# Mutations at a nanobody interface with the ferric uptake regulator

The target was the ferric uptake regulator from Actinomycetes.

Target sequence: MASQWGAAQLREWLLAALDDTDGTLTTAELRDYVQRRANRAGKDTVIESVYRNLTMLERRGDVARRPGPGRDAHWAAATPRSARDRTA

Starting nanobody, numbered sequentially along the chain: QVQLVESGGGVVQPGRSLRLSCAASGFTGDIKRVGWYRQAPGKQRELVASIILIILRINYADSVKGRFTISRDNSKNTMYLQMNSLKPEDTAVYYCATLVREGGEKYEYWGQGTQVTVSS

Modelled complex:
């Protein structure tokens, strides 16, 4: 059974990308990431709804808009997990 | 046991080049970002160059753009910093660092540092 692309899955991937980046990503960068991840999962669907799902996450308080250069919105996790420092 | 081993530092004249290496081993999680940082005497540690692996974005400090190049050999878990056209203001201890997700937590691992001195 081919995987079905759903809004909940998209939002999960968007949050993971922002948490793993430990910084900001633009809407375009997030779109490219989730598109590549969908392609690896065997979906040939162009992902068109990234901005809408980011605004939904923003209303939920899970992501925040940040200032940044250019016209594209910049996003970060609203409650970023701090990395713990270690000397190897 | 996680290990980050820097090499390639030294004393060089202005205008010369150095190549730093950082060999990484012992990681049990997913590496999310790799980078080089530096700290000059009396200054705060600053980002020099990084690669955000999830989107392959490379960032450089403005002061090194066009002169330094970060790269990574995925097959050897080794990253490099090629430093060309070195200036006295590049003098610092250079650290490699990796951001790793292990389980539900993120850790940033730091090497011990390698000294780069640029002087006449």
């Amino acid at each position: 059974m081919a995987s079905q692309w759903g809004a909940a899955q998209l939002r999960e991937w968007l949050l993971a990308a922002l948490d793993d980046t430990d910084g900001t990503l633009t809407t375009a960068e997030l779109r490219d990431y989730v598109q590549r991840r969908a392609n690896r999962a065997g979906k040939d669907t162009v992902i068109e709804s990234v901005y809408r799902n980011l605004t939904m996450l923003e209303r939920r308080g899970d992501v925040a808009r940040r200032p940044g250069p250019g016209r594209d919105a910049h996003w970060a996790a609203a409650t970023p997990r701090s990395a713990r420092d270690r000397t190897a | 046991q996680v290990q980050l081993v820097e090499s390639g530092g030294g004393v060089v004249q202005p205008g010369r080049s150095l190549r730093l290496s950082c060999a990484a081993s012992g990681f049990t999680g997913d590496i999310k970002r790799v980078g080089w940082y530096r700290q000059a005497p009396g200054k705060q540690r600053e980002l020099v160059a990084s690669i955000i692996l999830i989107i392959l974005r490379i960032n450089y400090a403005d002061s090194v753009k066009g002169r330094f190049t970060i790269s990574r050999d995925n097959s050897k878990n080794t990253m490099y910093l090629q430093m060309n056209s070195l200036k006295p203001e590049d003098t610092a201890v250079y650290y490699c660092a990796t951001l790793v997700r292990e389980g539900g937590e993120k850790y940033e691992y730091w090497g011990q540092g390698t000294q780069v001195t640029v002087s006449s």

All structures and binding changes came from computational modelling of the interface, not from measurement.

## The acidic patch and the strand pairing

Variant 1 changed the binder's lysine 32 to arginine (CDR1) and leucine 56 to glycine (CDR2). Lys32 had formed a salt bridge with target Asp20, while Leu56 had no consistent contact. The variant was a poorer predicted binder, and the starting design remained the baseline. It could not be placed reliably on the target, leaving the cause unclear.

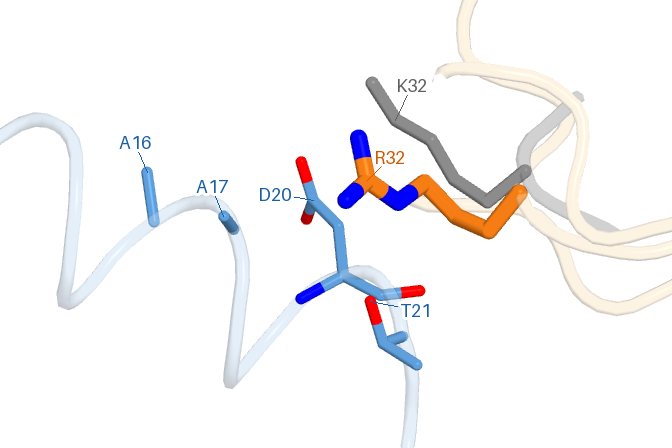
Lysine 32 to arginine, overlaid on the earlier pose near target Asp20 and Thr21, with the old side chain gray, the new one orange and target residues blue. These views use one predicted model apiece and draw its polar contacts as dashes; the description keeps to bonds found in a majority of the models.

Variant 2 changed arginine 101 to lysine and glutamate 108 to threonine, both in CDR3. Arg101 had formed salt bridges with target Asp19 and Asp20. Glu108 had paired its backbone with target Arg84 and Arg86, lying close to Asp85 on that strand. Computed binding went up sharply, and this became the baseline. Both new residues kept those bonds, and binder Ile54 gained packing against target Asp20 and Thr21. Neutral threonine probably relieved repulsion from Asp85, although neither mutation was tested alone.

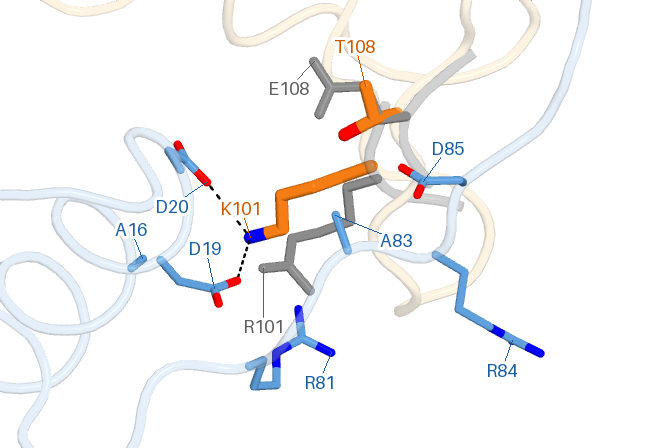
Arginine 101 to lysine and glutamate 108 to threonine, with target Asp19, Asp20 and Asp85.

Variant 3 changed isoleucine 52 to leucine (CDR2) and leucine 99 to lysine (CDR3). Ile52 had rested against target Thr21, and Leu99 had only grazed target Asp20, Asp22 and Ala83. The pair was predicted to strengthen binding and was carried forward. Leu52 kept the Thr21 contact, while Lys99 formed a salt bridge with Asp22 as binder Lys106 lost its own. A positive side chain plausibly suited this acidic loop better than a hydrocarbon.

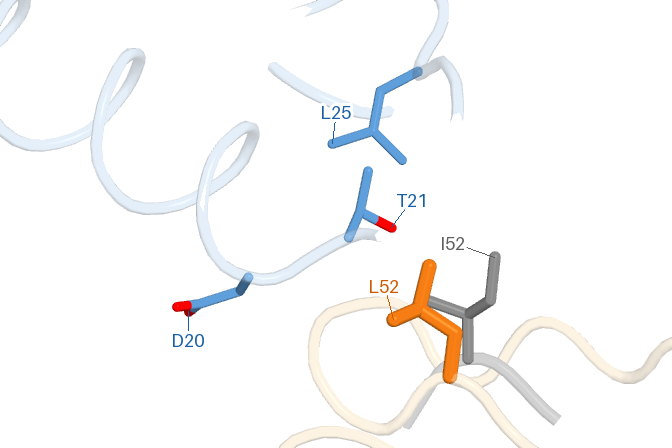
Isoleucine 52 to leucine, beside target Asp20, Thr21 and Leu25.

## The helix face and its surroundings

Variant 4 changed isoleucine 55 to leucine (CDR2) and threonine 108 to tyrosine. Ile55 had contacted target Leu25 and Glu29, and Thr108 had paired with the target strand. These mutations were expected to reduce affinity and were dropped. Tyr108 kept the pairing and added contact with target Ala83. Leu55 shifted to target Asp32 and Tyr33, and binder Ile54 lost target Ala17 and Asp20, so disturbed CDR2 packing may have outweighed the gains.

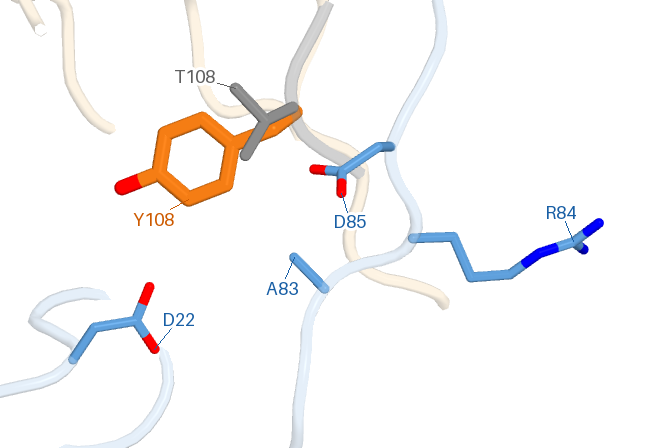
Threonine 108 to tyrosine, near target Ala83, Arg84 and Asp85.

Variant 5 changed arginine 33 to glutamate (CDR1) and leucine 56 to aspartate. Arg33 had been marginally in contact with target Thr21 and Asp22, and Leu56 had no regular partner. The result was a better predicted binder and became the baseline. Glu33 made no lasting contact, but Asp56 formed a salt bridge with target Arg36. Neighbouring Ile55 gained a backbone hydrogen bond to that arginine and packing on target Tyr33, suggesting firmer anchoring of CDR2 to the helix.

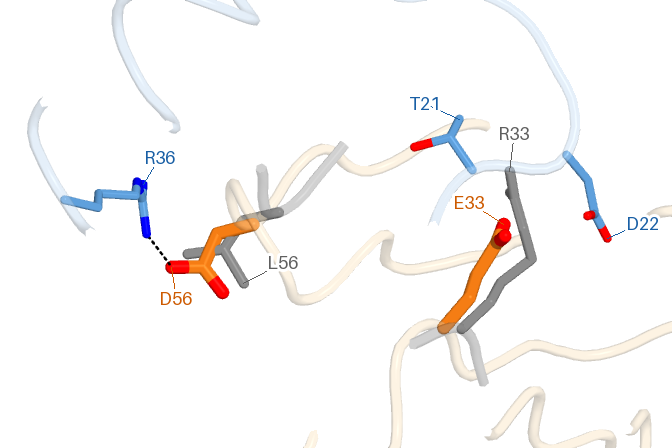
Arginine 33 to glutamate and leucine 56 to aspartate, with target Thr21, Asp22 and Arg36.

Variant 6 changed isoleucine 55 to methionine and tyrosine 109 to tryptophan (CDR3). Ile55 had packed against target Glu29, Asp32 and Tyr33, and Tyr109 against target Arg86 and Ala88. Computed binding went down, so the baseline stood. Met55 traded Asp32 for target Leu25, and both bonds from CDR2 to target Arg36 disappeared. Trp109 reached target Thr87 but lacked the tyrosine's hydrogen bond to Arg86. Either loss could have been responsible.

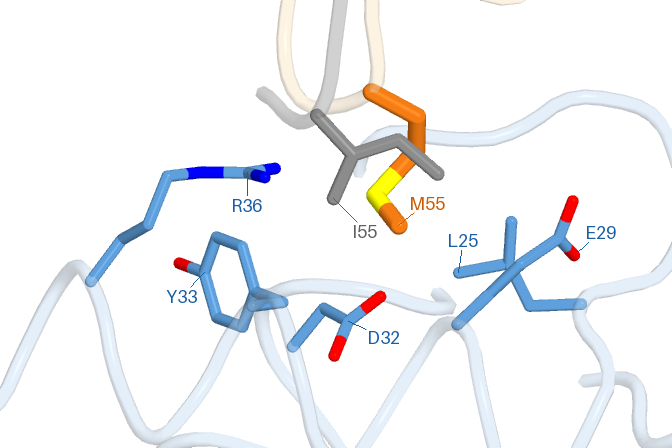
Isoleucine 55 to methionine, among target Leu25, Glu29, Asp32, Tyr33 and Arg36.

## CDR3 between the acidic loop and the strand

Variant 7 changed glycine 104 to histidine and tyrosine 107 to arginine in CDR3. Gly104 had made a backbone hydrogen bond to target Arg81, and Tyr107 had lain against target Arg84 and Arg86. The variant was expected to be a much weaker binder and was discarded. Neither new residue held a contact. An aromatic ring can stack against arginines, whereas the added positive charge was probably repelled.

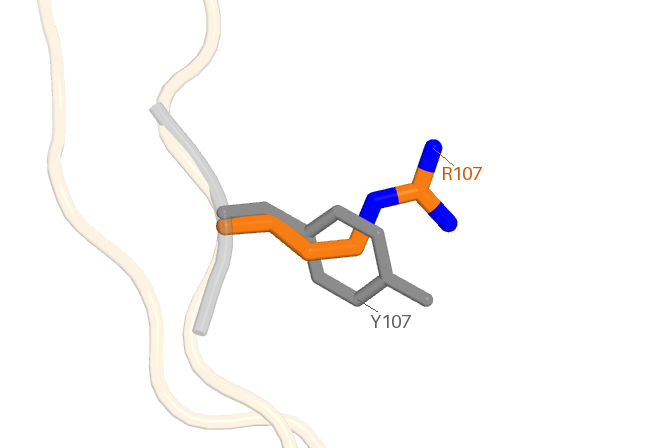
Tyrosine 107 to arginine, with the old binder overlaid on the new pose and no target residue close enough to draw.

Variant 8 changed lysine 99 to leucine and lysine 106 to arginine (CDR3). Both lysines had formed salt bridges with target Asp22, and Lys106 had also bonded to the target backbone at Asp19, Arg81 and Arg84. The mutations were predicted to weaken binding and were not kept. Leu99 touched only target Thr21, while Arg106 added polar contacts but brought its charge close to Arg81. That repulsion or the lost Lys99 bridge may explain the decline.

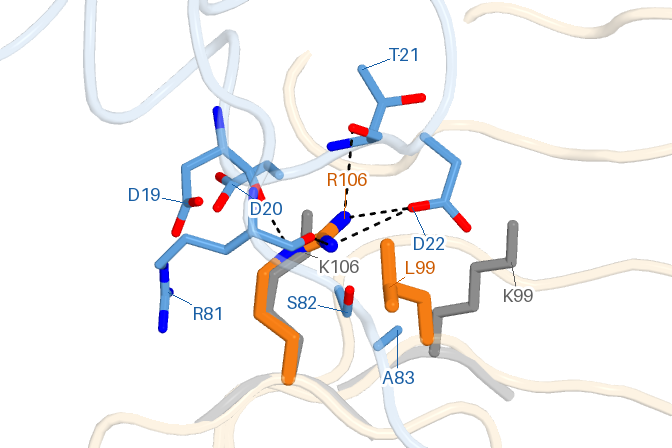
Lysine 99 to leucine and lysine 106 to arginine, with target Asp19, Thr21, Asp22 and Arg81.

Variant 9 changed lysine 99 to histidine and glutamate 105 to tryptophan (CDR3). Lys99 had paired with target Asp22, whereas Glu105 had only brushed target Arg81. Computed binding fell steeply, and the baseline was retained. No dependable pose emerged to explain this, although a mostly neutral histidine would be a poor substitute in a salt bridge.

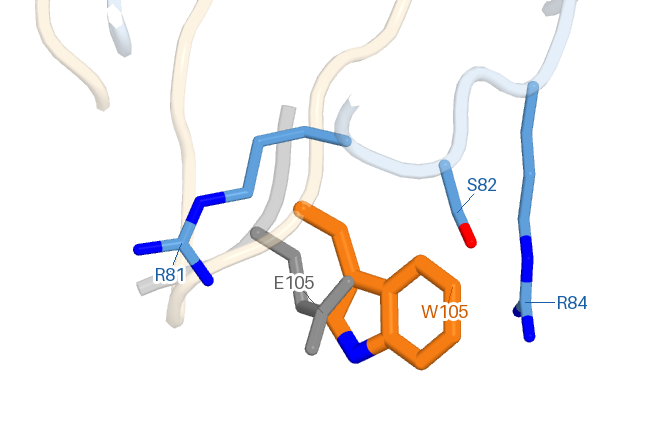
Glutamate 105 to tryptophan, near target Arg81, Ser82 and Arg84.

Variant 10 changed isoleucine 55 to valine and lysine 106 to glycine. Ile55 had sat on the target helix, and Lys106 had linked target Asp19 and Asp22 with Arg81 and Ala83. This much poorer predicted binder was set aside. Val55 contacted target Leu25 and Glu29 but not Tyr33, and Gly106 kept only the backbone pairing with target Arg84. Removing a side chain that spanned two target segments was probably costly, though valine may have contributed.

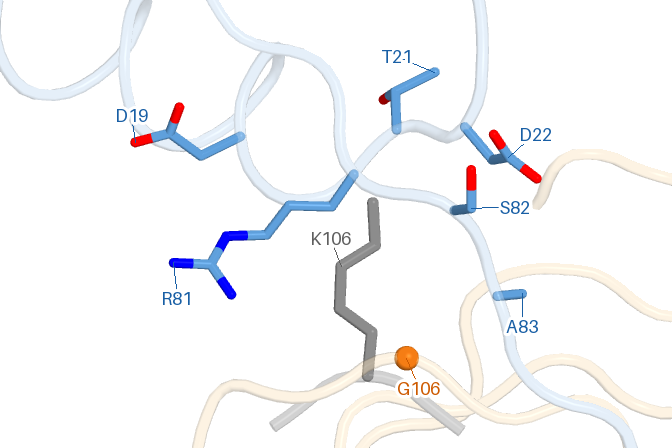
Lysine 106 to glycine, with target Asp19, Asp22, Arg81 and Ala83.

## Polar contacts across the three loops

Variant 11 changed lysine 32 to glutamate and threonine 108 to glutamate. Lys32 had bridged to target Asp20, and Thr108 had paired with target Arg84 and Arg86. The mutations were expected to reduce affinity greatly and were rejected. The pose was uncertain, but carboxylates beside target Asp20 and Asp85 would likely be repelled at both sites.

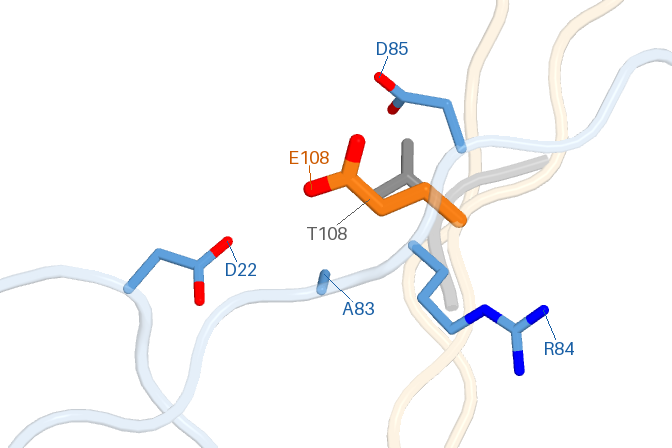
Threonine 108 to glutamate, overlaid on the earlier pose near target Ala83, Arg84 and Asp85.

Variant 12 changed lysine 32 to tyrosine and glycine 104 to glutamine. The old residues had engaged target Asp20 and Arg81, respectively. Computed binding decreased, leaving the baseline in place. Gln104 preserved the backbone bond, and Tyr32 packed along target Asp20 to Asp22, hydrogen bonding to the latter. These neutral contacts apparently did not make up for the salt bridge, though losing glycine's flexibility may also have mattered.

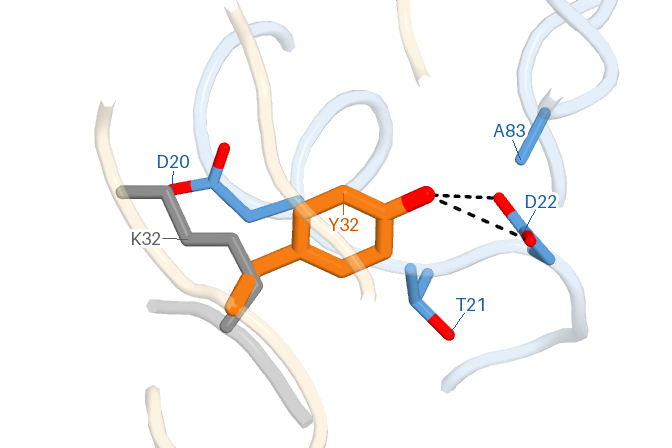
Lysine 32 to tyrosine, beside target Asp20, Thr21 and Asp22.

Variant 13 changed isoleucine 54 to valine and arginine 57 to valine in CDR2. Ile54 had contacted target Ala17, Asp20 and Tyr33. Arg57 had formed a salt bridge with target Glu29 and bonded to the target backbone at Thr24. Predicted to weaken binding markedly, the pair was dropped. Val54 kept only Tyr33 and gained a backbone bond to target Arg36, Val57 merely touched Glu29, and binder Asp56 lost its salt bridge. The shorter side chains probably sacrificed both packing and charge pairing.

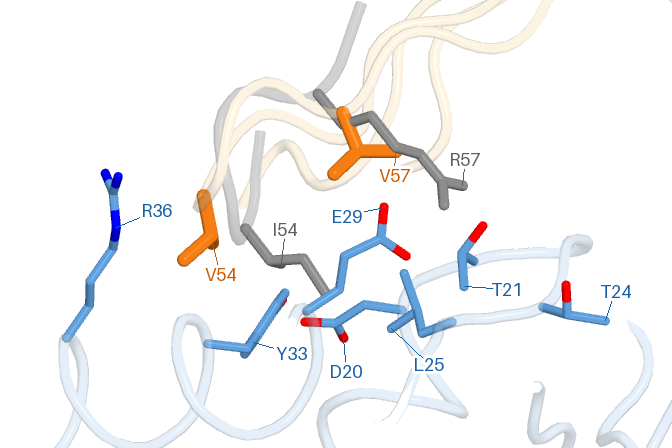
Isoleucine 54 to valine and arginine 57 to valine, with target Asp20, Thr24, Glu29 and Tyr33.

Variant 14 changed leucine 52 to isoleucine and glutamate 102 to lysine (CDR3). Leu52 had lightly touched target Asp20, Thr21 and Leu25, while Glu102 had formed a salt bridge with target Arg86. The variant was a far poorer predicted binder and was not adopted. It had no reliable pose. Because earlier designs had accommodated Ile52, the charge reversal facing Arg86 was the likelier cause.

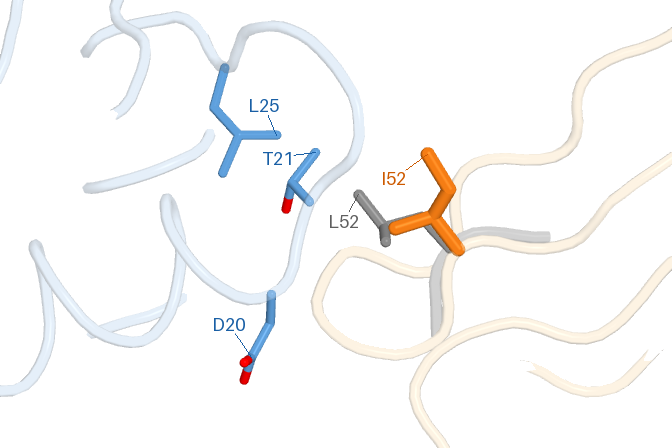
Leucine 52 to isoleucine, near target Asp20, Thr21 and Leu25.

Variant 15 changed glycine 104 to tyrosine and lysine 106 to phenylalanine. Both old residues had hydrogen bonded to target Arg81, and Lys106 had also engaged target Asp19 and Asp22. A much weaker binder was expected, and the baseline was kept. Tyr104 scarcely reached Arg81. Phe106 lay against the acidic loop and kept its backbone pairing, but this packing seemingly could not replace the lost polar bonds.

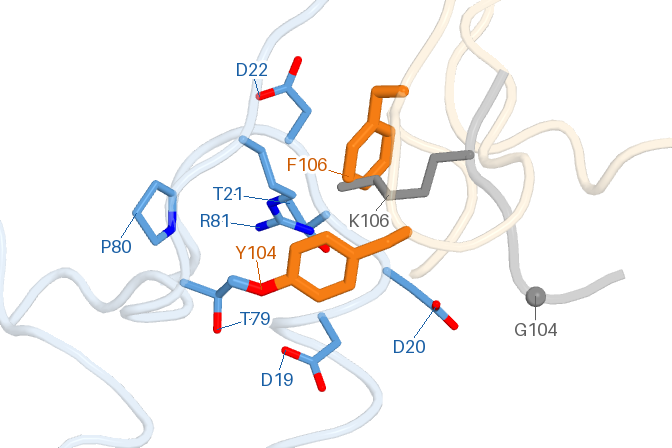
Glycine 104 to tyrosine and lysine 106 to phenylalanine, with target Asp19, Asp20, Asp22 and Arg81.

Variant 16 changed aspartate 56 to glycine and threonine 108 to glutamate. Asp56 had bridged to target Arg36, and Thr108 had paired with the target strand. Computed binding went down substantially, and neither mutation was retained. Gly56 made no stable contact, and Glu108 kept the pairing but again lay near target Asp85. The lost attraction and restored repulsion probably both counted, mirroring variants 5 and 2.

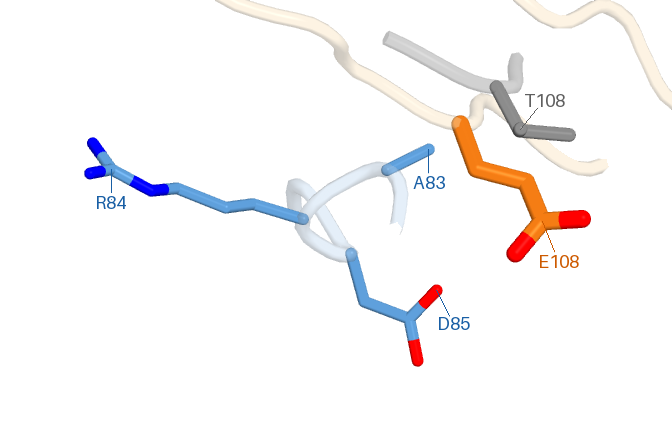
Threonine 108 to glutamate, beside target Ala83, Arg84 and Asp85.

## The whole interface

Variant 5 was the best design overall, a far better predicted binder than the start, with a confidently modelled interface. It carried the new residues Glu33, Leu52, Asp56, Lys99, Lys101 and Thr108.

Final sequence: QVQLVESGGGVVQPGRSLRLSCAASGFTGDIKEVGWYRQAPGKQRELVASILLIIDRINYADSVKGRFTISRDNSKNTMYLQMNSLKPEDTAVYYCATKVKEGGEKYTYWGQGTQVTVSS

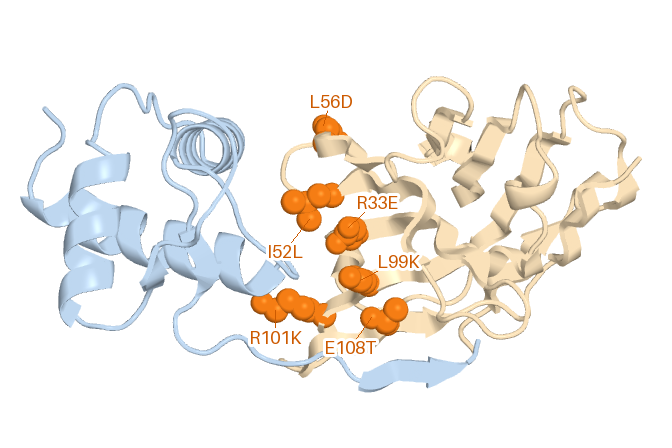
The final complex, with the target pale blue, the binder pale orange and side chains that differ from the start as orange spheres.

The predictions favored matching charge locally. Binder lysines 32, 99, 101 and 106 faced the target's acidic Asp19, Asp20 and Asp22, and binder Arg57 met target Glu29. Acidic residues at binder positions 56 and 102 complemented target Arg36 and Arg86. Isoleucines at binder positions 54 and 55 supplied helix packing. The backbones of binder residues 106, 108 and 110 paired with the target strand, supported by tyrosines at 107 and 109, a small neutral side chain at 108 and glycine at 104.

Because mutations came in pairs, individual preferences remained inferences. The predictions disfavored acids at binder positions 32 and 108, positive charges at 102 and 107, reshaping Ile55, and exchanging salt bridges for neutral packing, even where the new side chain touched more of the target.